# Mutating a minibinder against SRAP

The target is the SOS response associated peptidase (SRAP) of Sphingomonas baiyangensis.

Target sequence: MIEAAWGMHLGEDGAKPFKFLRSEGKQFRTHRCLVPASEFQVKNGDRRFRVTLEDGNFFYLAGVWQPPIDGRPTSFAVITIEANPDVFFYQERQGAVLLRRQNMAWLDLSVPQDELLVALPPRSFAIEEIPPRQPELRQAELAF

Starting binder sequence: MITIKVIDEDGDEVEATASIVSRYKDDDGNDIKIGKVRIEKNGEEKDFIVIFINKSNKEIEKILRDVAEELVNS

Modelled complex:
């Protein structure tokens, strides 16, 4: 069984691994991967929101991975972009969404990454607030 | 393991095999599984990586089959 870790290192000792890698100024010529998702979550203050495609289909997040190095297991990061206008209202960054038909283009490098690592247009997402978690009621509040 | 065989437009057999090749639970409690889809055609092969975060085995099977089907028909 080969271990895999969410979080990549830049090779610096003591640096925390990063689970997200900004796309700006980078070229991903090898070790591309897909990260399937049906939703992602964003925050605005203490409020959390579930983001899904408006049509209800699942999608992929663009990712990169690296093989084992310096005693570290295989690891990966999700590529981020500036958020689409609707999501930007809540959170400035999002994962780079690939629609199901774009998965091959990302994996085989058949389409320039600048055409794939782009925000979807407005109204591509359905955004729903996740109710705040209620703390478990204390025993005194339940007693009659 | 998923296996799909098709005949392409040139009459060549194309085979996709998809499986989970790694499992890991990270320090944050995420369940990480690495899927690999291998495409073979005319003795050549290519591997494609799909990484599942907190996905059930049923979800993984459906997605790997979908990716494999897309790759053999591309």
């Amino acid at each position: 069984m080969i271990e895999a870790a969410w979080g990549m290192h830049l090779g610096e000792d003591g640096a925390k691994p990063f689970k997200f890698l900004r796309s700006e100024g980078k070229q991903f010529r090898t070790h591309r991967c897909l990260v399937p998702a049906s939703e992602f979550q964003v925050k605005n203050g203490d409020r959390r929101f579930r983001v899904t495609l408006e049509d209800g289909n699942f999608f992929y997040l663009a990712g990169v991975w690296q093989p084992p190095i310096d005693g570290r297991p295989t690891s990966f990061a999700v590529i981020t972009i500036e958020a689409n206008p609707d999501v930007f209202f809540y959170q400035e960054r999002q994962g780079a969404v690939l629609l199901r038909r774009q998965n091959m283009a990302w994996l085989d490098l058949s389409v320039p990454q600048d055409e794939l690592l782009v925000a979807l247009p407005p109204r591509s997402f359905a955004i729903e607030e996740i109710p705040p978690r209620q703390p478990e009621l204390r025993q005194a509040e339940l007693a009659f | 393991m998923i296996t799909i065989k098709v005949i392409d437009e040139d009459g060549d057999e194309v085979e996709a095999t998809a499986s989970i090749v790694s499992r890991y639970k990270d320090d944050d409690g995420n369940d990480i599984k690495i899927g690999k889809v291998r495409i073979e055609k005319n003795g050549e092969e290519k591997d494609f990586i799909v990484i599942f975060i907190n996905k059930s085995n049923k979800e993984i099977e459906k997605i790997l089959r979908d990716v494999a089907e897309e790759l053999v028909n591309s």

All structures and binding outcomes here are computer predictions, not laboratory measurements.

Trial 1. D66Q is expected to make a stronger binder than the starting design. In the binder's helix, Asp66 forms a salt bridge with target Arg100, whereas the neutral Gln66 only grazes target Arg100 and Phe58. Further along, binder Glu70 gains a hydrogen bond to target Tyr60, and binder Leu71 meets target Leu107. The benefit may therefore come from a better seating of the helix. This design becomes the current lead.

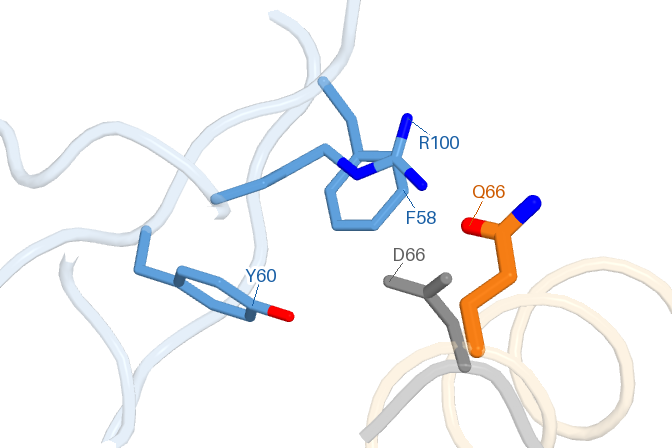
D66Q beside target Phe58, Tyr60 and Arg100, with the old side chain gray, the new one orange and target residues blue. The close-ups each come from a single predicted structure, whose polar contacts are dashed; some don't hold up in repeat predictions, and the text doesn't count them.

Trial 2. E70Y leaves predicted binding about the same. Helix residue Glu70 hydrogen-bonds to target Tyr60 and Asn103 and pairs with target Arg100; tyrosine instead lies against target Met104 and Asp108, hydrogen-bonding to the latter. Binder Tyr24 gains hydrogen bonds to the target backbone from Ala4 to Trp6, while some nonpolar contacts lapse elsewhere. Gains and losses appear to cancel, and Glu70 stays.

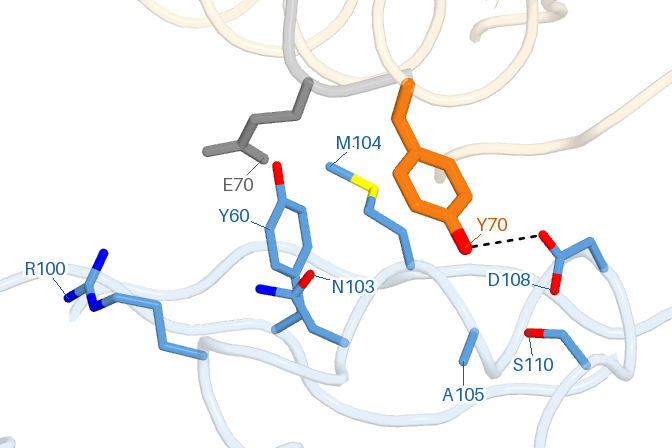
E70Y among target Tyr60, Arg100, Asn103, Met104 and Asp108.

Trial 3. With E70N, the design is expected to be a much weaker binder. The short, neutral asparagine only brushes target Arg100, Asn103 and Met104. Binder Phe48 also parts from target Met104, and binder Leu71 from target Leu107. Unlike tyrosine, asparagine gives up glutamate's interactions with little in exchange, which may explain its cost in this design. The mutation is discarded.

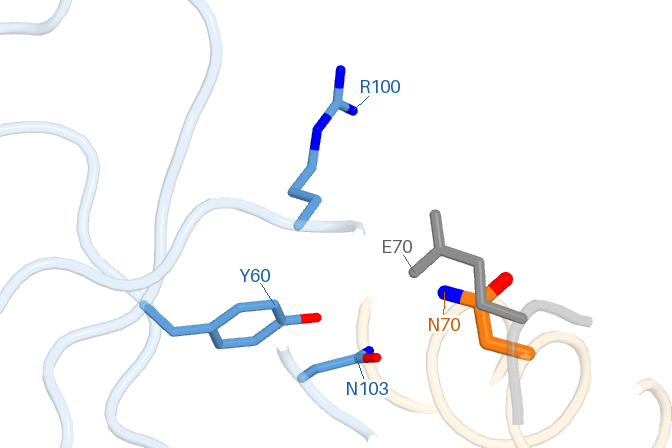
E70N with target Tyr60, Arg100 and Asn103.

Trial 4. I32F gives what is expected to be a far weaker binder than the current lead. On the binder's third strand, both isoleucine and phenylalanine rest against target Trp6 and Phe76. However, binder Asp26 and Asp28 lose their salt bridges to target Lys19, and binder Asn30 leaves target Trp6. The bulkier ring may disturb the fit of the neighboring strands and loop. Ile32 is retained.

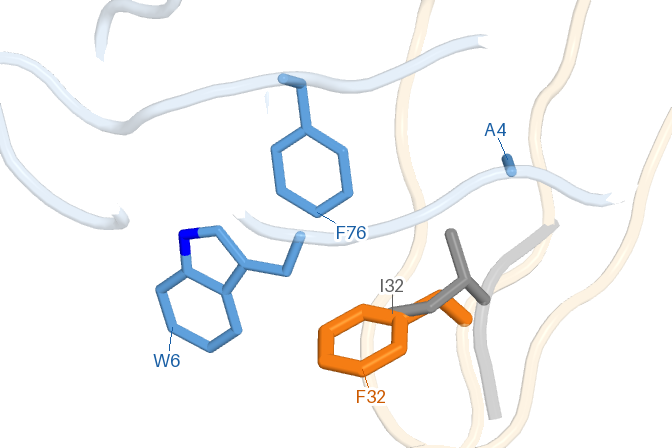
I32F next to target Ala4, Trp6 and Phe76.

Trial 5. S22E is expected to yield a stronger binder. Ser22, on the binder's second strand, touches target Ile2. The longer glutamate lies against target Pro73 and Thr74 and hydrogen-bonds to both the backbone and the side chain of that threonine. Binder Tyr24 also changes partners, leaving target Glu3 and Ala4 for Pro73 and the Thr74 backbone, while binder Asn30 loses target Trp6. The strand seems to find a firmer anchor on this target loop, and S22E joins D66Q in the current lead.

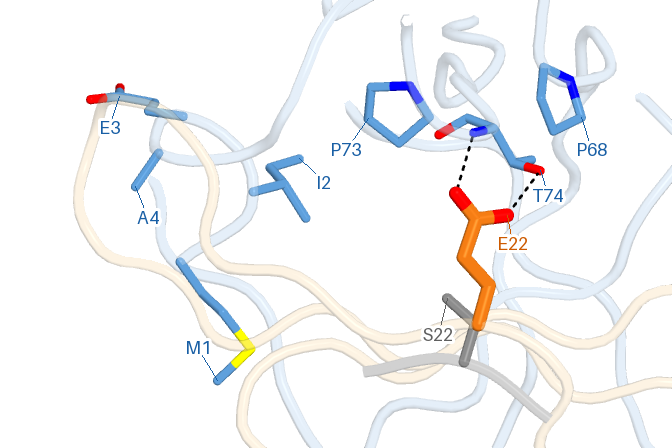
S22E with target Ile2, Glu3, Ala4, Pro73 and Thr74.

Trial 6. From V67T, a stronger binder is expected. Helix residue Val67 sits against target Tyr60. Threonine has nearly the same branched shape, and it keeps that contact while adding a hydrogen bond to the tyrosine. The new bond plausibly outweighs what is lost, namely the contact of binder Ile53 with target Val35 and the hydrogen bond of binder Glu70 to target Asn103. The current lead now carries D66Q+S22E+V67T.

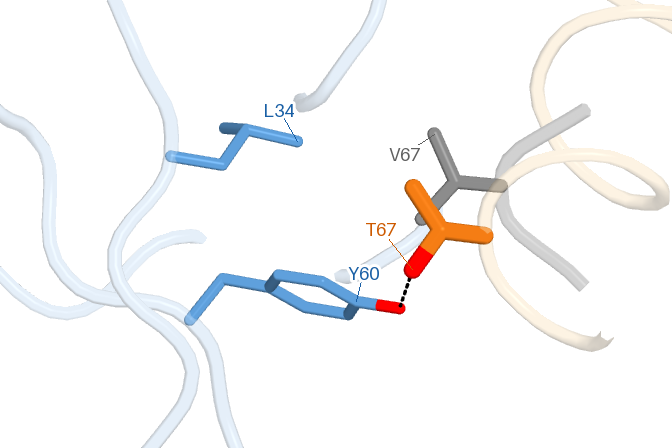
V67T beside target Leu34 and Tyr60.

Trial 7. E70L makes no appreciable difference to predicted binding. Binder Glu70 now lies along target Arg100 and forms a salt bridge with it; leucine preserves the contact without the charge. The salt bridge thus appears dispensable here, perhaps because pairing the charges barely repays the cost of taking them out of water. The current lead stands.

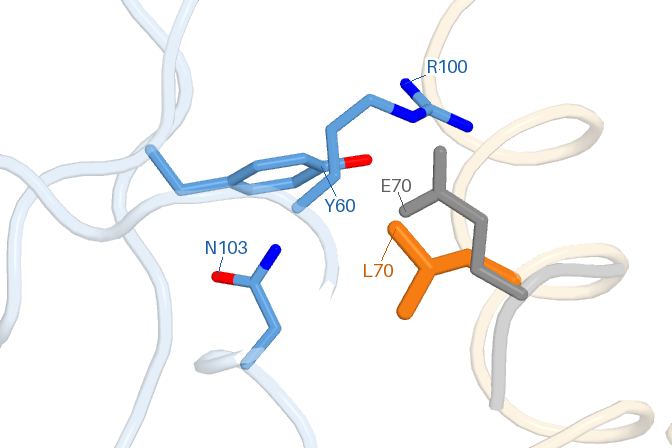
E70L near target Tyr60, Arg100 and Asn103.

Trial 8. K25R is expected to give an equally strong binder, or nearly so. Lys25, on the binder's second strand, has no lasting partner on the target, and arginine only skims target Glu3. Opposite charges probably add little when they meet so loosely. The mutation is not kept.

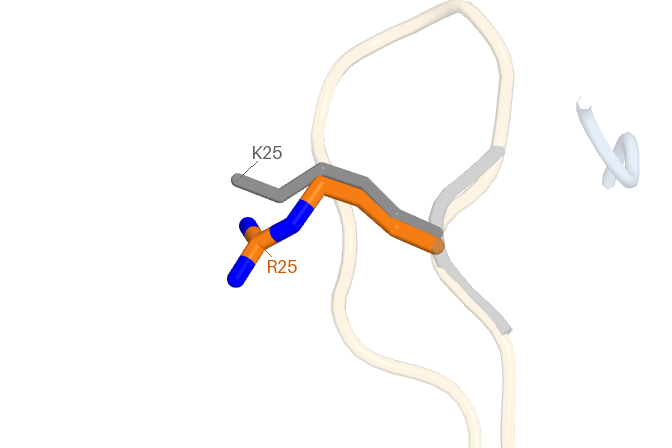
K25R, with no target residue close enough to be drawn.

Trial 9. With E61D, expected binding is essentially unchanged. Neither glutamate nor aspartate makes sustained contact with the target from this position in the binder's helix, so shortening the side chain has no evident effect on the interface. Glu61 remains.

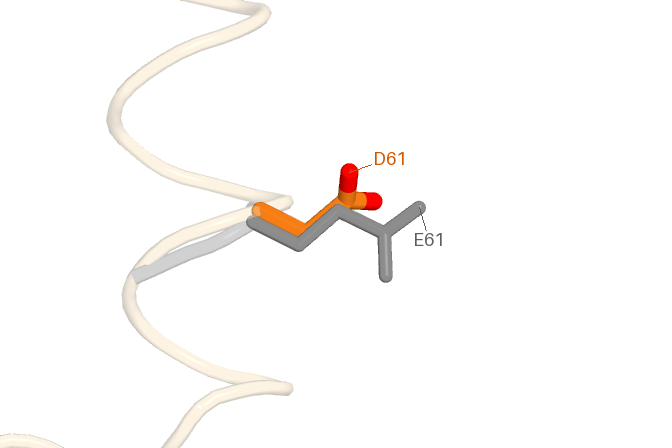
E61D, with no target residue near enough to appear.

Trial 10. D28Y is expected to produce neither a stronger nor a weaker binder. Asp28, in a binder loop, forms a salt bridge with target Lys19, which tyrosine exchanges for contact with target Pro17. Aromatic rings often lie favorably against proline, and this may offset the lost ion pair. The current lead keeps Asp28.

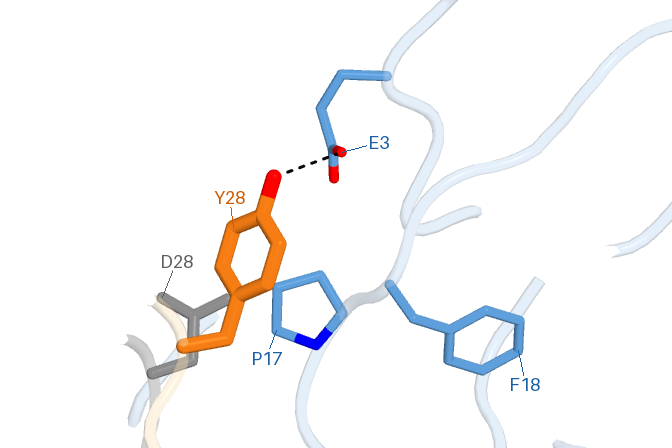
D28Y near target Glu3, Pro17 and Phe18, with the old binder laid onto the new pose.

Trial 11. E70Y, now made on a lead that includes Glu22 and Thr67, again leaves predicted binding about level. This time the tyrosine rests against target Tyr60 and Arg100, and a hydrogen bond to the arginine replaces glutamate's salt bridge. The same mutation can thus find different partners as the rest of the binder changes. It is not adopted.

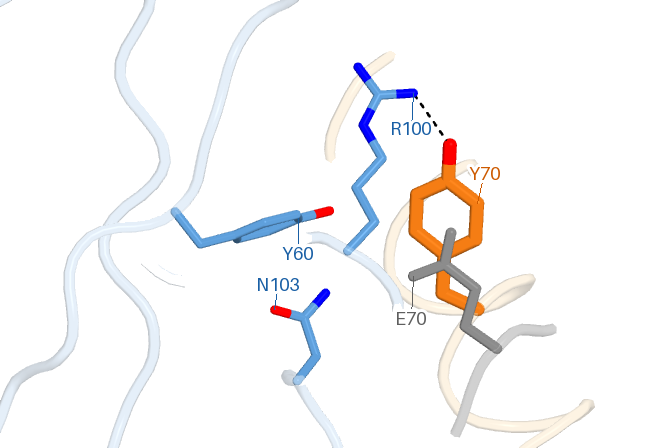
E70Y alongside target Tyr60, Arg100 and Asn103.

Trial 12. Q66R is expected to give a binder comparable to the current lead. Binder Gln66 now leans on target Phe58, and arginine does too, although it brings a positive charge close to target Arg100. Binder Glu70 regains its hydrogen bond to target Asn103, possibly balancing any repulsion. Taken with trial 1, this suggests that position 66 need not complement the target's charge. Gln66 stays.

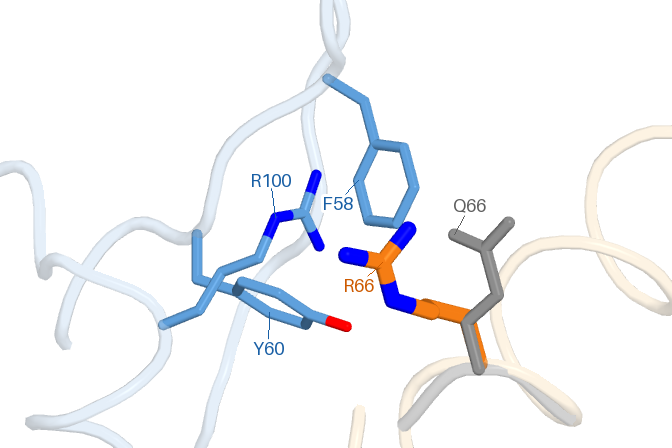
Q66R with target Phe58, Tyr60 and Arg100.

Trial 13. After L71F, the binder is expected to be about as strong as before. Near the end of the binder's helix, Leu71 touches target Asn103, Met104 and Leu107. Phenylalanine keeps only the methionine and leucine, and binder Thr67 no longer nestles against target Tyr60. This nonpolar patch seems to accept a larger side chain without rewarding it, and Leu71 is retained.

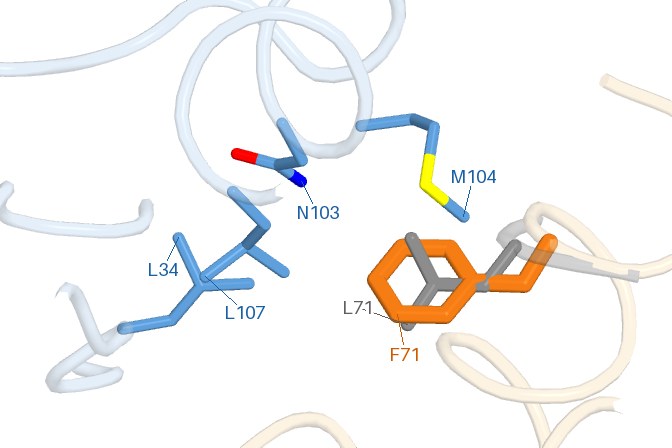
L71F among target Leu34, Asn103, Met104 and Leu107.

Trial 14. D28H has little effect on predicted binding. The binder loop loses its salt bridge to target Lys19, and histidine makes only glancing contact with target Lys16 and Pro17. Since so little replaces the ion pair, it probably contributes little, and tyrosine may not have needed to compensate in trial 10. The current lead is unchanged.

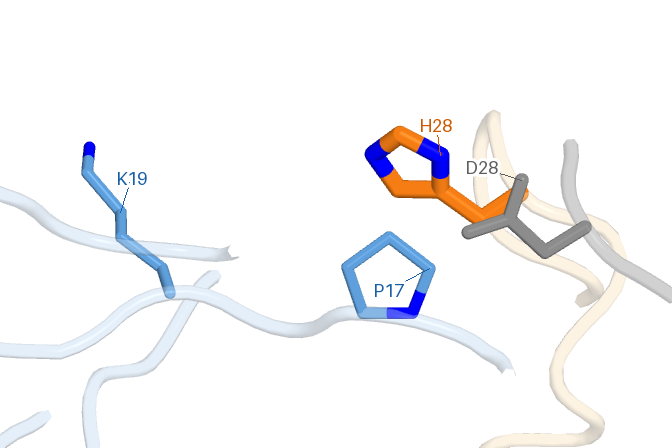
D28H near target Pro17 and Lys19.

Trial 15. For F48L, a binder of similar strength is expected. From the binder's fourth strand, leucine reaches target Met104 and Leu107 just as phenylalanine does, so an aromatic ring seems unnecessary. Binder Lys46 gains a salt bridge to target Asp108 and binder Ile53 recovers target Val35, while binder Glu70 lies less closely along target Arg100. Phe48 is kept.

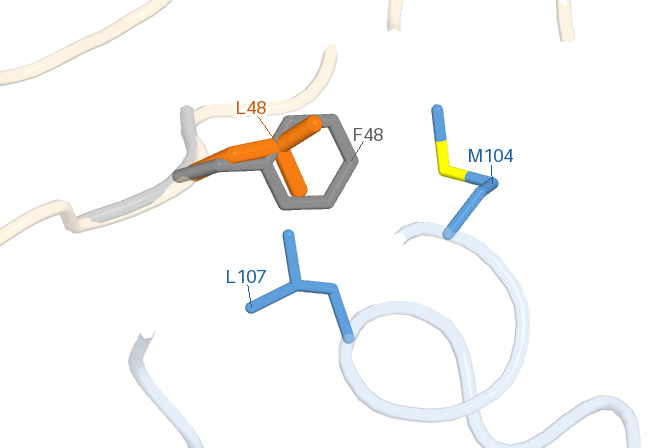
F48L beside target Met104 and Leu107.

Trial 16. K41V leaves the expected strength of binding much as it is. Neither lysine nor valine engages the target steadily from this site on the binder's third strand. Valine generally suits a β-strand, but that brings no predicted gain here, and the mutation is dropped.

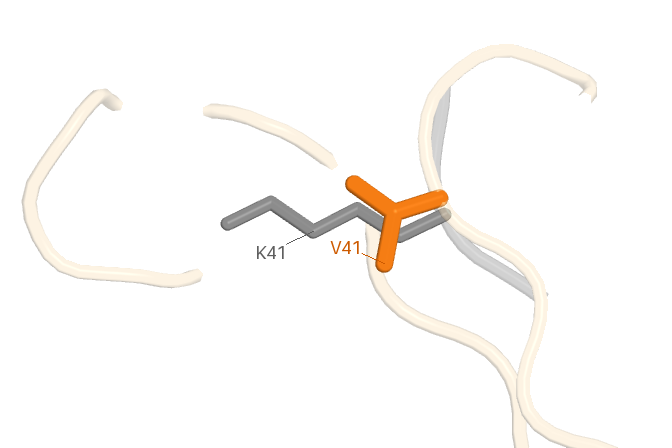
K41V, with no target residue within drawing range.

Trial 17. The E70D variant is expected to bind about as well as the current lead. Aspartate keeps the salt bridge to target Arg100 but loses glutamate's close packing against it, a contact that binder Gln66 picks up. Aspartate is as short as asparagine, so length alone is unlikely to explain trial 3, although that trial used an earlier lead. Glu70 remains.

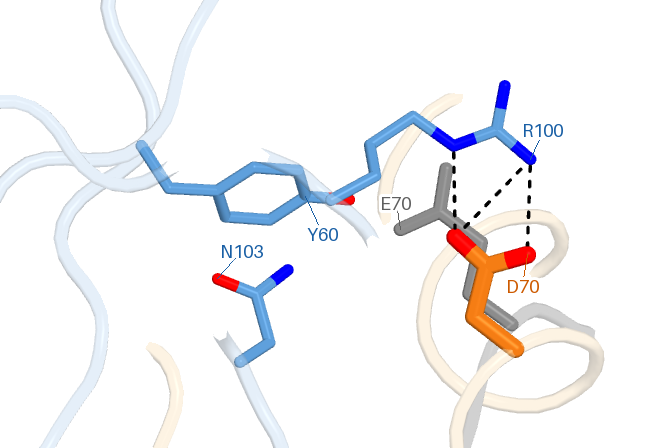
E70D with target Tyr60, Arg100 and Asn103.

Trial 18. I53F brings no clear change in predicted binding. Ile53, on the binder's fourth strand, lies against target Trp6 and Phe76, whereas phenylalanine reaches target Phe18 and Leu142. Binder Asn54 adds a hydrogen bond to the backbone of target Ala140. One hydrophobic site appears to substitute for another, and the current lead retains Ile53.

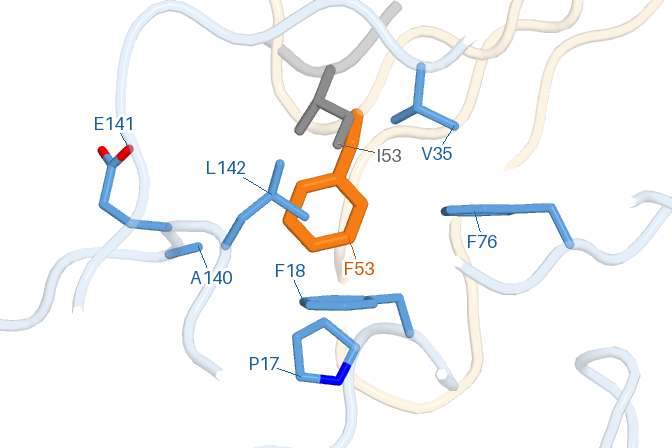
I53F among target Phe18, Val35, Phe76, Ala140 and Leu142.

Trial 19. D26T is expected to leave the binder on a par with the current lead. Asp26, on the binder's second strand, touches target Ala5 and hydrogen-bonds to the backbone of target Trp6. Threonine loses that bond but rests against both residues, and binder Asp27 meets target Ala4. The exchange looks even and is not carried forward.

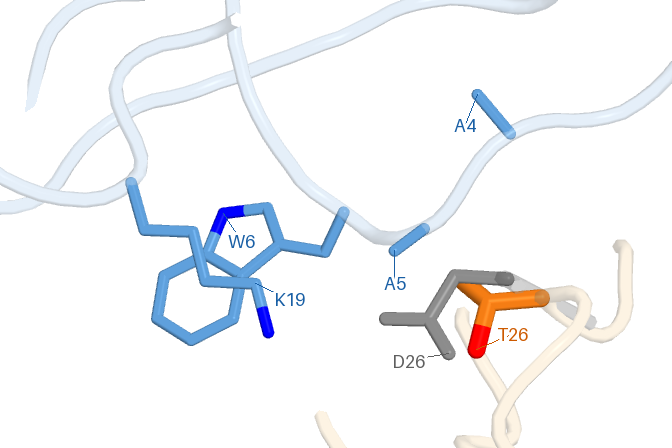
D26T beside target Ala4, Ala5, Trp6 and Lys19.

The best design overall is D66Q+S22E+V67T, which is expected to be a much stronger binder than the starting design and has a confidently predicted interface.

Final binder sequence: MITIKVIDEDGDEVEATASIVERYKDDDGNDIKIGKVRIEKNGEEKDFIVIFINKSNKEIEKILRQTAEELVNS

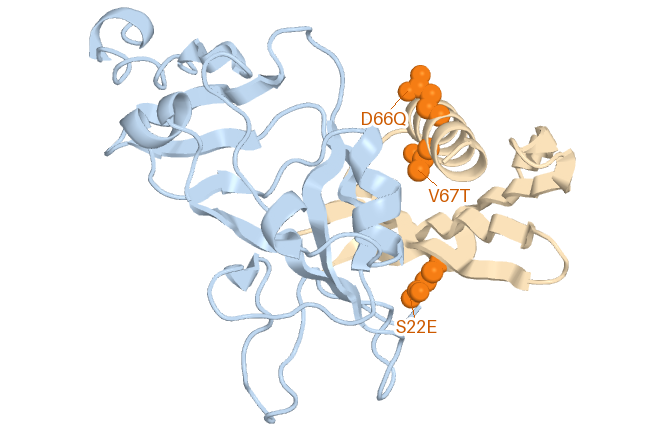
The final complex, with the target pale blue, the binder pale orange and the side chains changed by D66Q+S22E+V67T as orange spheres.

The predictions favor a binder built around a hydrophobic strand that pairs with the target's backbone. Binder Ile49 and Ile51 make backbone hydrogen bonds to target Leu34, and the side chains from Ile49 to Ile53 cover target Trp6, Cys33, Pro36, Trp65 and Phe76. Binder Ile32 also meets target Phe76, and binder Ile63 meets target Pro36 and Phe58. Much of this core is never mutated, so its importance is inferred from the modelled structure. At binder positions 48 and 71, either leucine or phenylalanine suits the patch formed by target Met104 and Leu107.

The predicted gains come from polar residues around this core: glutamate at binder position 22 to hydrogen-bond with target Thr74, threonine at 67 to both touch and hydrogen-bond with target Tyr60, and glutamine rather than aspartate at 66, beside target Phe58, where arginine does about as well. Individual salt bridges to target Lys19 and Arg100 appear replaceable, and changes at binder positions 25, 41 and 61, which hardly reach the target if at all, offer no predicted benefit. The predictions argue against phenylalanine at binder position 32 and asparagine at 70, each tried on an early lead and each accompanied by lost contacts beyond the mutated site.